# Fitting a minibinder to the strand edges of an acetyltransferase

An exposed β-strand poses a double chemical problem: its backbone offers hydrogen bonds that require precise alignment, while its side chains form an uneven surface of oily and polar groups. A binder has to accommodate both. Here the strands belong to acetyl-CoA acetyltransferase from Paenibacillus farraposensis, and the sequence may represent just one domain.

Target: MLKVPYIFICEGIKVDKADFSPSNIFDRRIILKSPTFLENISLVIGLIGDKDDDQKEFTVKIRGKIFNASLPPLKYEFKGYDEITIFQGEIDKLPVSEDETIYFEVFFNNKIISQYPVKITLKEV

Starting minibinder, 74 residues: MKRFRLNIAMDEFVDDDGRRGYRMRVWTDDGEAEFFFYDDDDDDVYEYYDEDDDNTYKFIKDGDNLYLFIRRND

The predicted pose of the binder on its target:
């Protein structure tokens, strides 16, 4: 069964040879109402596969109050139980309607197996 | 580290007649899709097949709710 050691949202990723360094991991954001988008974020997902899984793919969904997205399946390779496969997705502008929590969800075999919430608070200018 | 390219961007626009709407752009590793919809439209379904990445991009507007589905054709 696919495992998700970590899932998070950050502002950027710096890759240095064998390592990667996310910057400004966050789970809440205050957004001024003049722009009503969550902008320029990265979704980072660490996976550990299973040699016995028939299908080695997962689906990312983004769930908010008004905006929902379901992405095409992403394929991964089983690298052993001691090695994490890292996926990074970049999101330019994500619509935000009001105070809400946006969930970034990982589905495996049509079941949710992990999620990361980002709590959005809109402020008047 | 494996990267997947998924960029979702949405911008407001106002057309020549003053109607407000949105342009949604979606990029994947090998393909892209673009959808236009107006705030004052009630319900709409848009579907686009991209031969380059073999994905079907489906966008549904259901009142104020927006749904994006990207499905690989098999």
């Amino acid at each position: 069964m696919l495992k998700v050691p970590y899932i998070f949202i950050c502002e950027g990723i710096k890759v240095d040879k064998a390592d990667f360094s996310p910057s400004n991991i966050f789970d809440r954001r205050i957004i001024l109402k003049s722009p009503t988008f969550l902008e320029n974020i990265s979704l980072v997902i660490g996976l550990i596969g299973d040699k016995d899984d028939d299908q080695k793919e997962f689906t990312v969904k983004i769930r908010g109050k008004i905006f929902n997205a379901s992405l095409p399946p992403l394929k991964y390779e089983f690298k052993g139980y001691d090695e994490i496969t890292i996926f990074q997705g970049e999101i330019d502008k994500l619509p935000v309607s009001e105070d809400e929590t946006i969930y970034f969800e990982v589905f495996f075999n049509n079941k949710i197996i992990s999620q990361y919430p980002v709590k959005i608070t809109l402020k008047e200018v | 580290m494996k990267r997947f390219r998924l960029n979702i961007a949405m911008d407001e626009f106002v057309d020549d007649d003053g109607r407000r709407g949105y342009r949604m752009r979606v990029w994947t590793d090998d393909g892209e899709a673009e959808f236009f919809f107006y705030d004052d439209d009630d319900d709409d379904v848009y579907e686009y097949y991209d031969e380059d990445d073999d994905n079907t991009y489906k966008f549904i507007k259901d009142g104020d709710n927006l749904y994006l589905f990207i499905r690989r054709n098999d």

All structures and mutational effects come from computation, not experiment. Each variant is made from, and compared with, the best design so far, called the template.

## The paired strands and their surroundings

Q: Binder strands 1 and 6 each pair with a target strand. What does L68Q do in strand 6?

A: Predicted binding is reduced. Binder Leu68 rests against target Ala69 and forms backbone hydrogen bonds with target Asn68 and Ser70. With glutamine, no reliable pose emerges, suggesting that a polar amide suits this spot poorly.

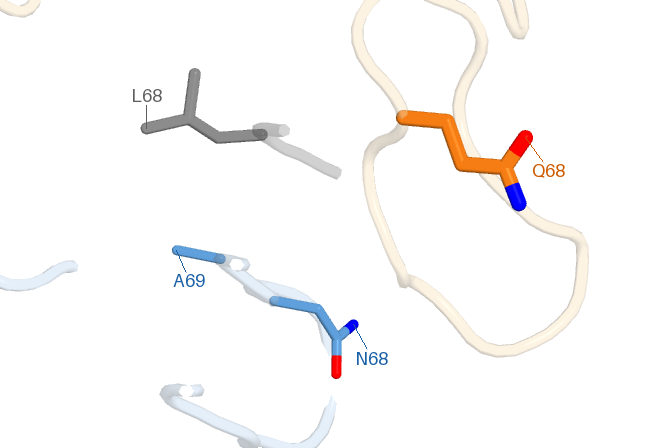
L68Q overlaid on the template's pose near target Asn68 and Ala69, with the old side chain gray, the new orange and target residues blue. Each close-up shows one of several predicted models, with close polar atoms joined by dashes; the discussion ignores those that don't recur across predictions.

Q: How does F4Y fare in strand 1?

A: Predicted binding is essentially unchanged. Binder Phe4 contacts target Leu74, Phe87, Gln88 and Gly89. Tyrosine keeps only Phe87 of these packing partners but adds a backbone bond to target Glu90, perhaps compensating.

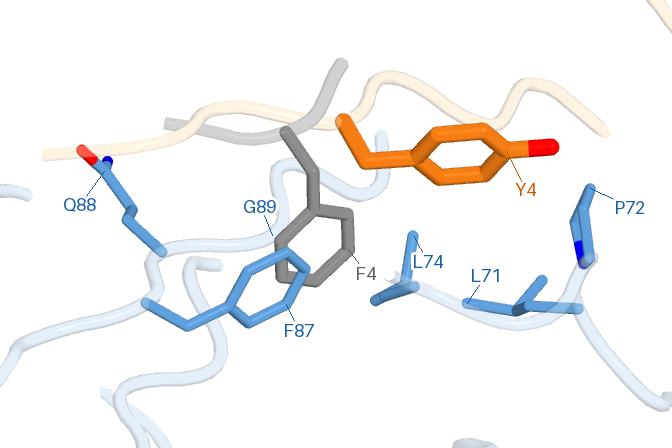
F4Y beside target Leu74, Phe87, Gln88 and Gly89.

Q: What about L6Y, further along that strand?

A: It performs about equally in silico. Tyrosine retains leucine's contact with target Leu71 and reaches target Pro72, but binder Arg72 loses its hydrogen bond to the backbone of target Pro73.

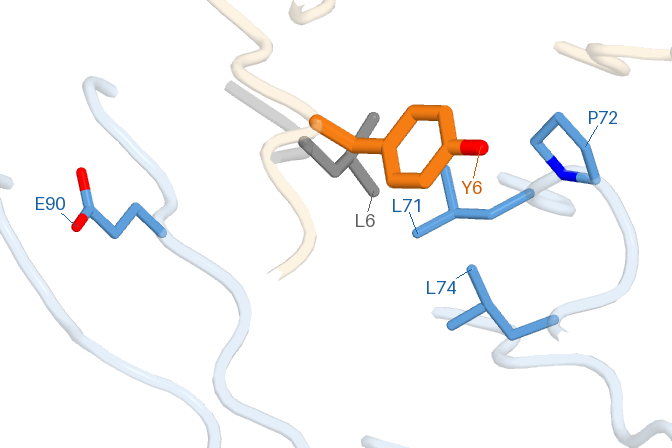
L6Y beside target Leu71 and Pro72.

Q: Does exchanging positive side chains with R3K matter in strand 1?

A: The prediction hardly moves. Arginine hydrogen-bonds to target Gln88, whereas lysine simply lies against it.

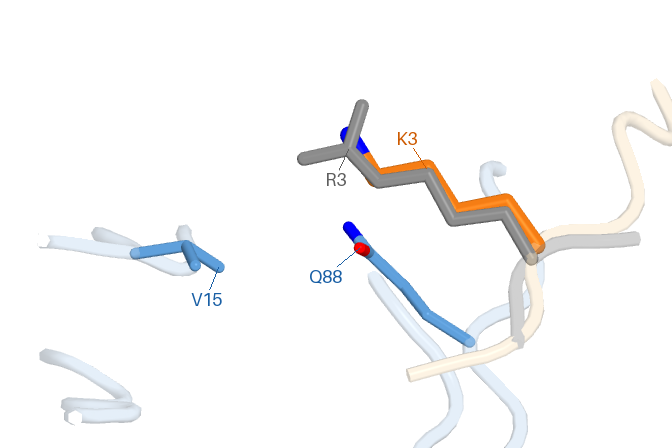
R3K near target Val15 and Gln88.

Q: What follows from M24L in strand 2?

A: Predicted binding holds steady. Leucine only grazes target Phe67, which methionine packs against. Binder Leu68 picks up contact with that ring, possibly covering the loss.

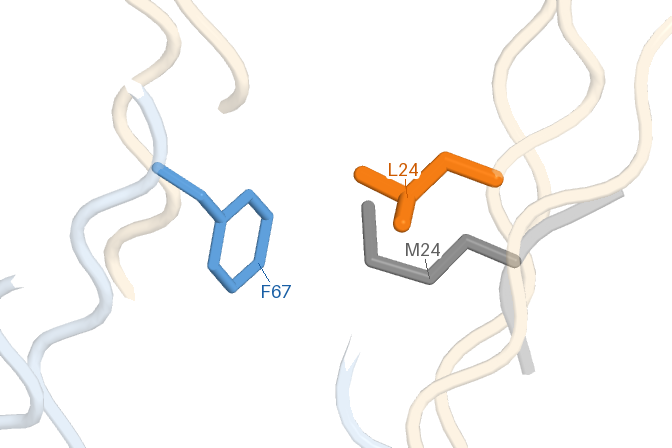
M24L beside target Phe67.

Q: How does removing a strand 1 charge with K2M turn out?

A: It is expected neither to help nor to hurt. Methionine keeps lysine's contact with target Thr85, but loses target Phe87 and the backbone bonds to target Ile86 and Gln88. The contacts leave this tolerance unexplained.

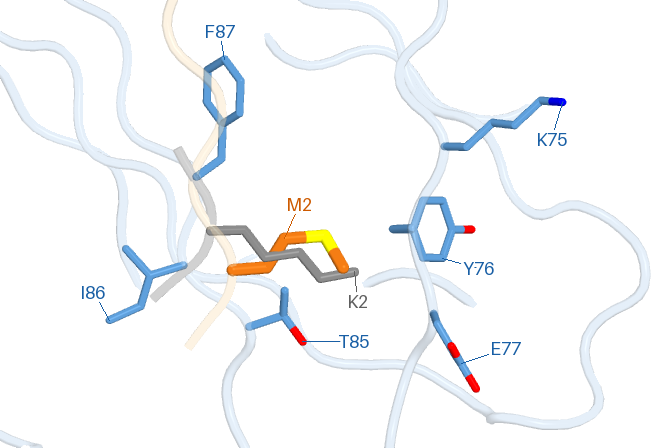
K2M near target Thr85, Ile86 and Phe87.

Q: What happens when L66G removes a strand 6 side chain?

A: The variant is predicted to bind worse. Binder Leu66 leans on target Phe67 while its backbone bonds to target Ile66 and Asn68. Glycine yields no dependable pose, plausibly because it offers no oily side chain and loosens the strand.

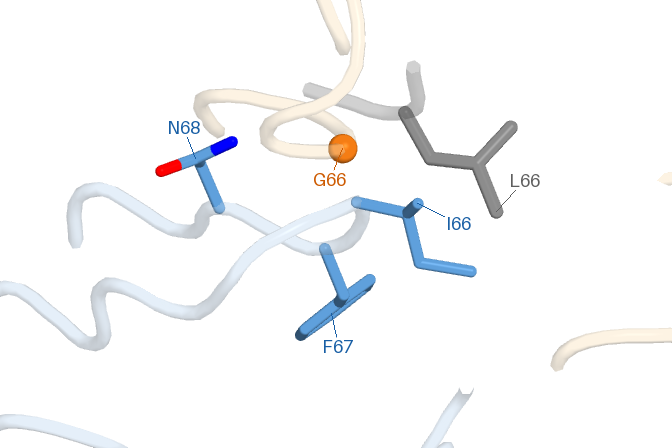
L66G overlaid on the template's pose near target Ile66, Phe67 and Asn68.

Q: Does the shorter, neutral side chain of R3N make a difference?

A: Predicted binding stays level. Asparagine scarcely reaches target Gln88, so arginine's hydrogen bond appears dispensable, as with lysine.

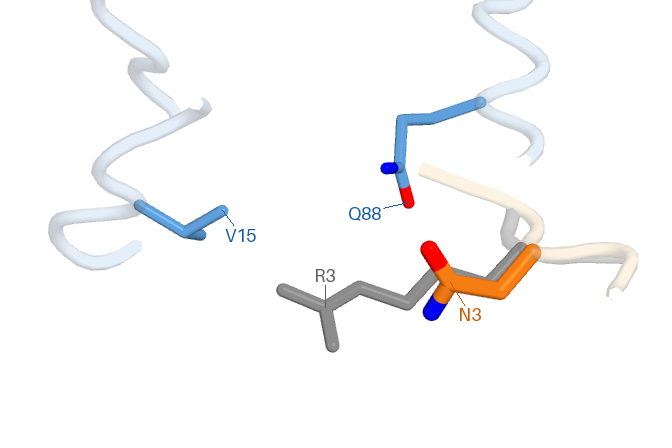
R3N near target Val15 and Gln88.

## Along binder strand 6

Q: What does an aromatic ring do in I70Y?

A: It is expected to hurt. Binder Ile70 fits against target Leu71 and Pro72 and pairs with the backbone of target Ser70. The variant cannot be placed with confidence; tyrosine may be too bulky here.

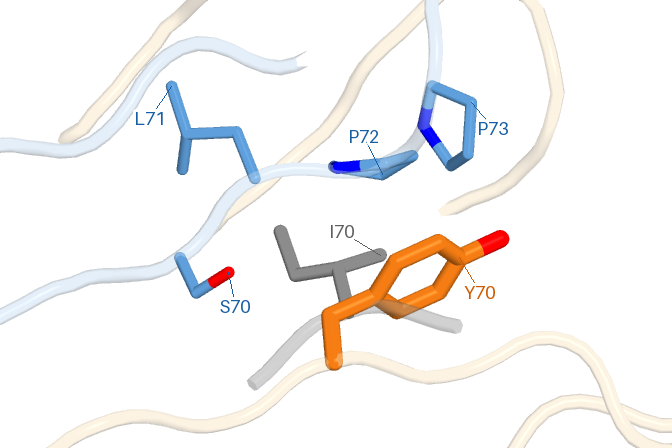
I70Y near target Ser70, Leu71 and Pro72.

Q: How does L66Q compare with the template?

A: It underperforms in silico. No trustworthy pose replaces leucine's arrangement against target Phe67. Glutamine has the bulk that glycine lacks, so nonpolar character probably matters.

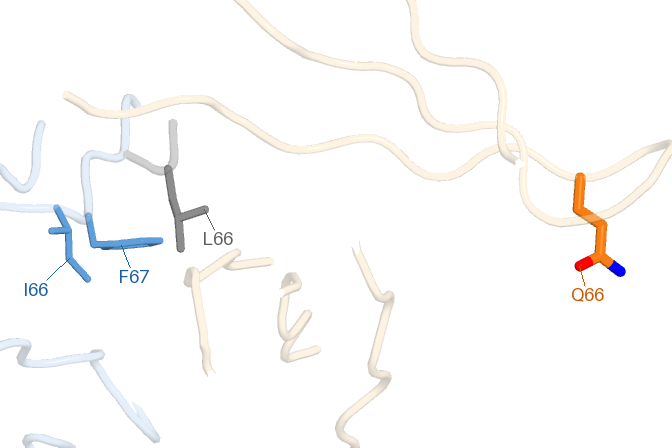
L66Q overlaid on the template's pose near target Ile66 and Phe67.

Q: L68F exchanges one hydrophobic residue for another. What results?

A: Predicted binding falls. Leucine sits on target Ala69, whereas phenylalanine leaves the pose uncertain. Shape seems to count alongside hydrophobicity.

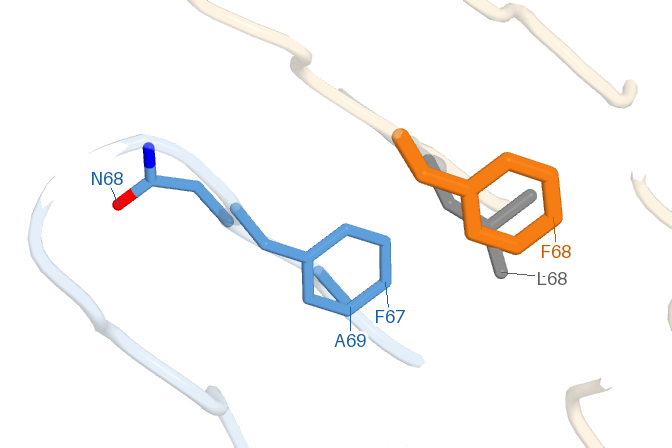
L68F beside target Phe67, Asn68 and Ala69.

Q: What is the effect of L66N?

A: This mutation is predicted to weaken binding. Asparagine approximates leucine's shape, yet gives no convincing pose. Like glycine and glutamine, it presumably makes a poor partner for target Phe67.

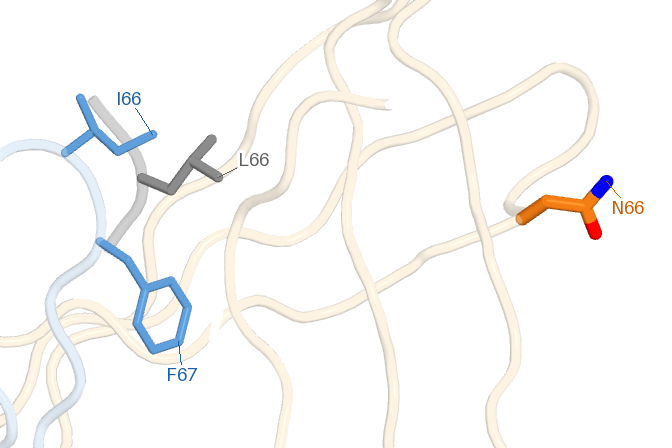
L66N overlaid on the template's pose near target Ile66 and Phe67.

Q: How does a negative charge fare in L68D?

A: The variant is expected to bind worse, and its pose is unresolved. Putting a carboxylate where leucine covers target Ala69 would likely strip water from the charge without compensation. The starting design remains the template.

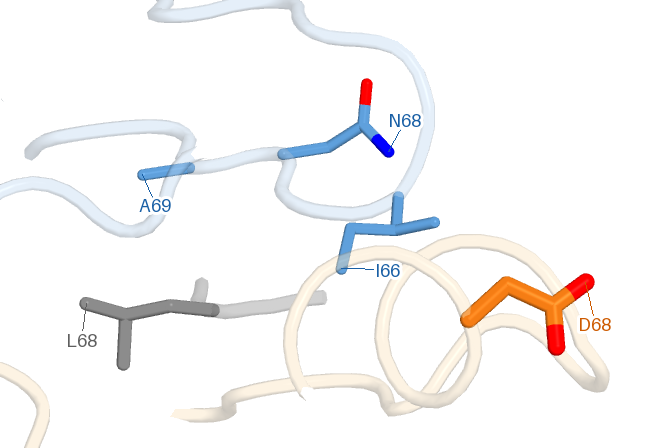
L68D overlaid on the template's pose near target Ile66, Asn68 and Ala69.

## The far end of binder strand 1

Q: What happens when D11F replaces an acid with a ring?

A: Predicted binding is improved, and this variant becomes the template. Aspartate's salt bridge to target Lys93 gives way to a glancing contact with target Phe37. Elsewhere, binder Met1 gains target Val15 and binder Leu68 gains target Phe67. Exposed salt bridges often contribute little, and the benefit may lie partly in these distant adjustments.

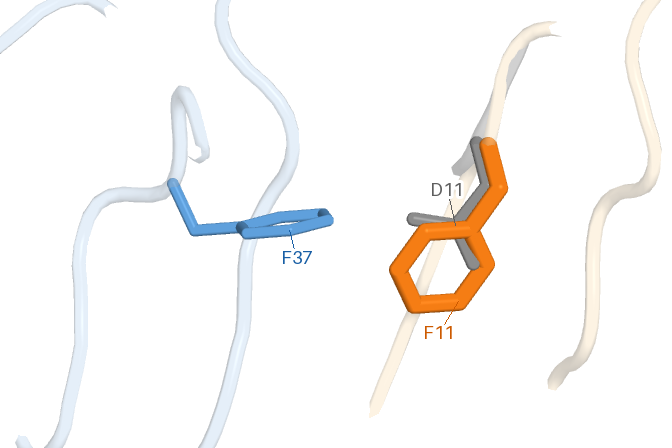
D11F near target Phe37, with the old binder overlaid on the new pose.

Q: What does a nearby ring, from A9F, do?

A: It underperforms the new template in silico. Alanine only brushes target Phe37 and Lys93, while phenylalanine packs against that lysine. The added contact does not explain the decline.

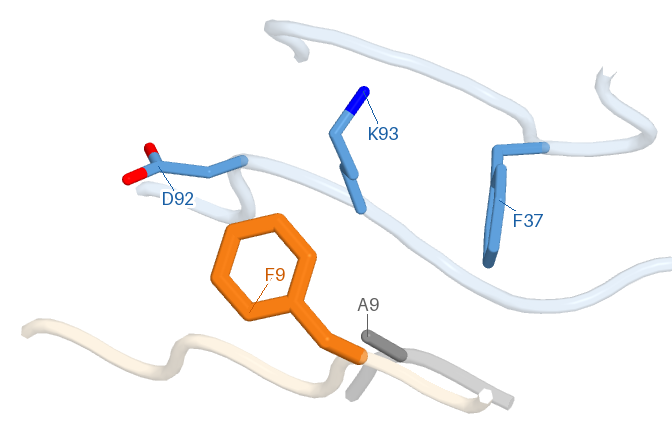
A9F near target Phe37, Asp92 and Lys93.

## Around target Phe67 to Pro72

Q: How does trimming strand 6 with F69A turn out?

A: Predicted binding is reduced. Binder Phe69 covers target Ser70, which alanine hardly reaches. Packing against even a small polar residue appears useful.

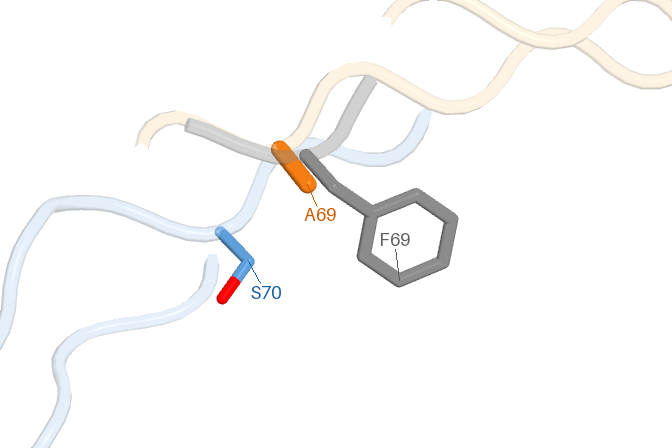
F69A beside target Ser70.

Q: What does T28Y do in strand 2?

A: The variant is predicted to bind far better and becomes the template, retaining D11F. Threonine has no lasting target contact, whereas tyrosine reaches target Leu71 and Pro72. Binder Leu6 also gains target Ile91, though binder Met1 loses target Val15. The ring plausibly spans a gap to cover nonpolar surface, and aromatic faces pack well against proline.

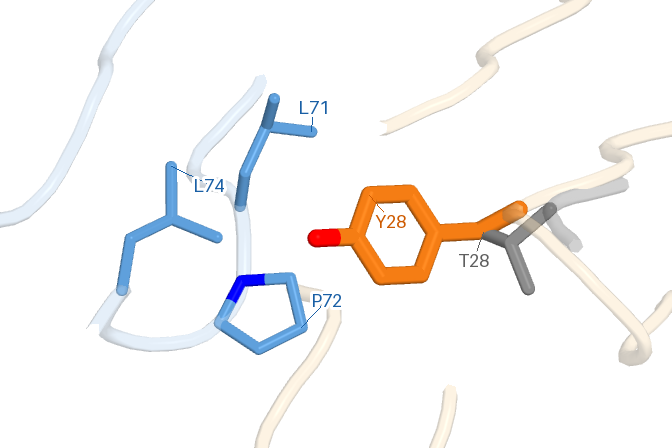
T28Y near target Leu71, Pro72 and Leu74.

Q: How does tyrosine fare in strand 6, as L68Y?

A: Predicted binding drops sharply. Tyrosine preserves leucine's packing on target Phe67 and Ala69, along with its backbone bonds. However, binder Leu66 loses target Phe67 and a hydrogen bond to target Asn68, and binder Asn7 loses its bond to the backbone of target Lys93. The larger ring may displace its neighbours.

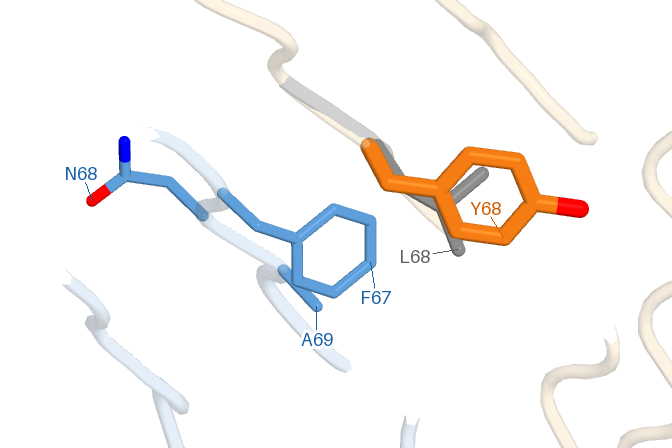
L68Y beside target Phe67, Asn68 and Ala69.

Q: Does shortening a strand 1 side chain with I8V matter?

A: Predicted binding is about the same, so the template keeps isoleucine. Valine maintains the packing on target Phe67 and Pro95 and the backbone bond to target Lys93. Binder Leu66 gains target Ile66 while binder Leu6 loses target Ile91, perhaps an even exchange.

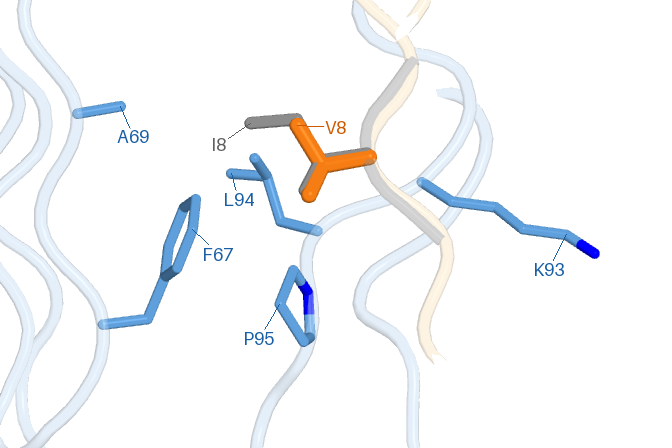
I8V near target Phe67, Lys93 and Pro95.

## The whole interface

The best design carries D11F and T28Y. It far outperforms the start in silico and has a confidently modelled interface, in which binder Phe11 now packs against target Phe37.

Final design: MKRFRLNIAMFEFVDDDGRRGYRMRVWYDDGEAEFFFYDDDDDDVYEYYDEDDDNTYKFIKDGDNLYLFIRRND

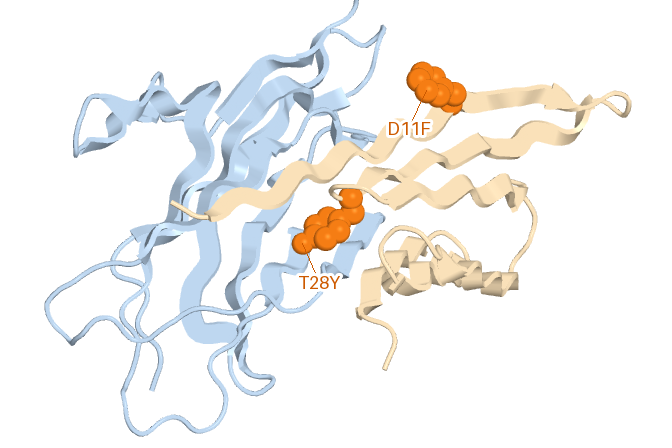
The final complex, with the target pale blue, the binder pale orange and the side chains changed by D11F and T28Y as orange spheres.

The predictions favor a binder that pairs backbones with two target segments, Ile66 to Ser70 and Ile86 to Lys93, and covers the adjoining nonpolar side chains. Binder strand 6 is the most demanding part. Among the residues tried, it prefers leucine at 66 and 68 against target Phe67 and Ala69, phenylalanine at 69 over target Ser70, and isoleucine at 70 against target Leu71 and Pro72.

Added aromatic rings are expected to help where they reach new hydrophobic partners: above all binder Tyr28 on target Leu71 and Pro72, and also binder Phe11 near target Phe37. Binder positions 4, 6, 8 and 24 supply further packing and tolerate the largely hydrophobic replacements tried, while neither position 2 nor position 3 appears to need its charge.

The predictions argue against glycine or polar amides at binder position 66, polar, charged or aromatic residues at 68, alanine at 69, tyrosine at 70 and phenylalanine at 9.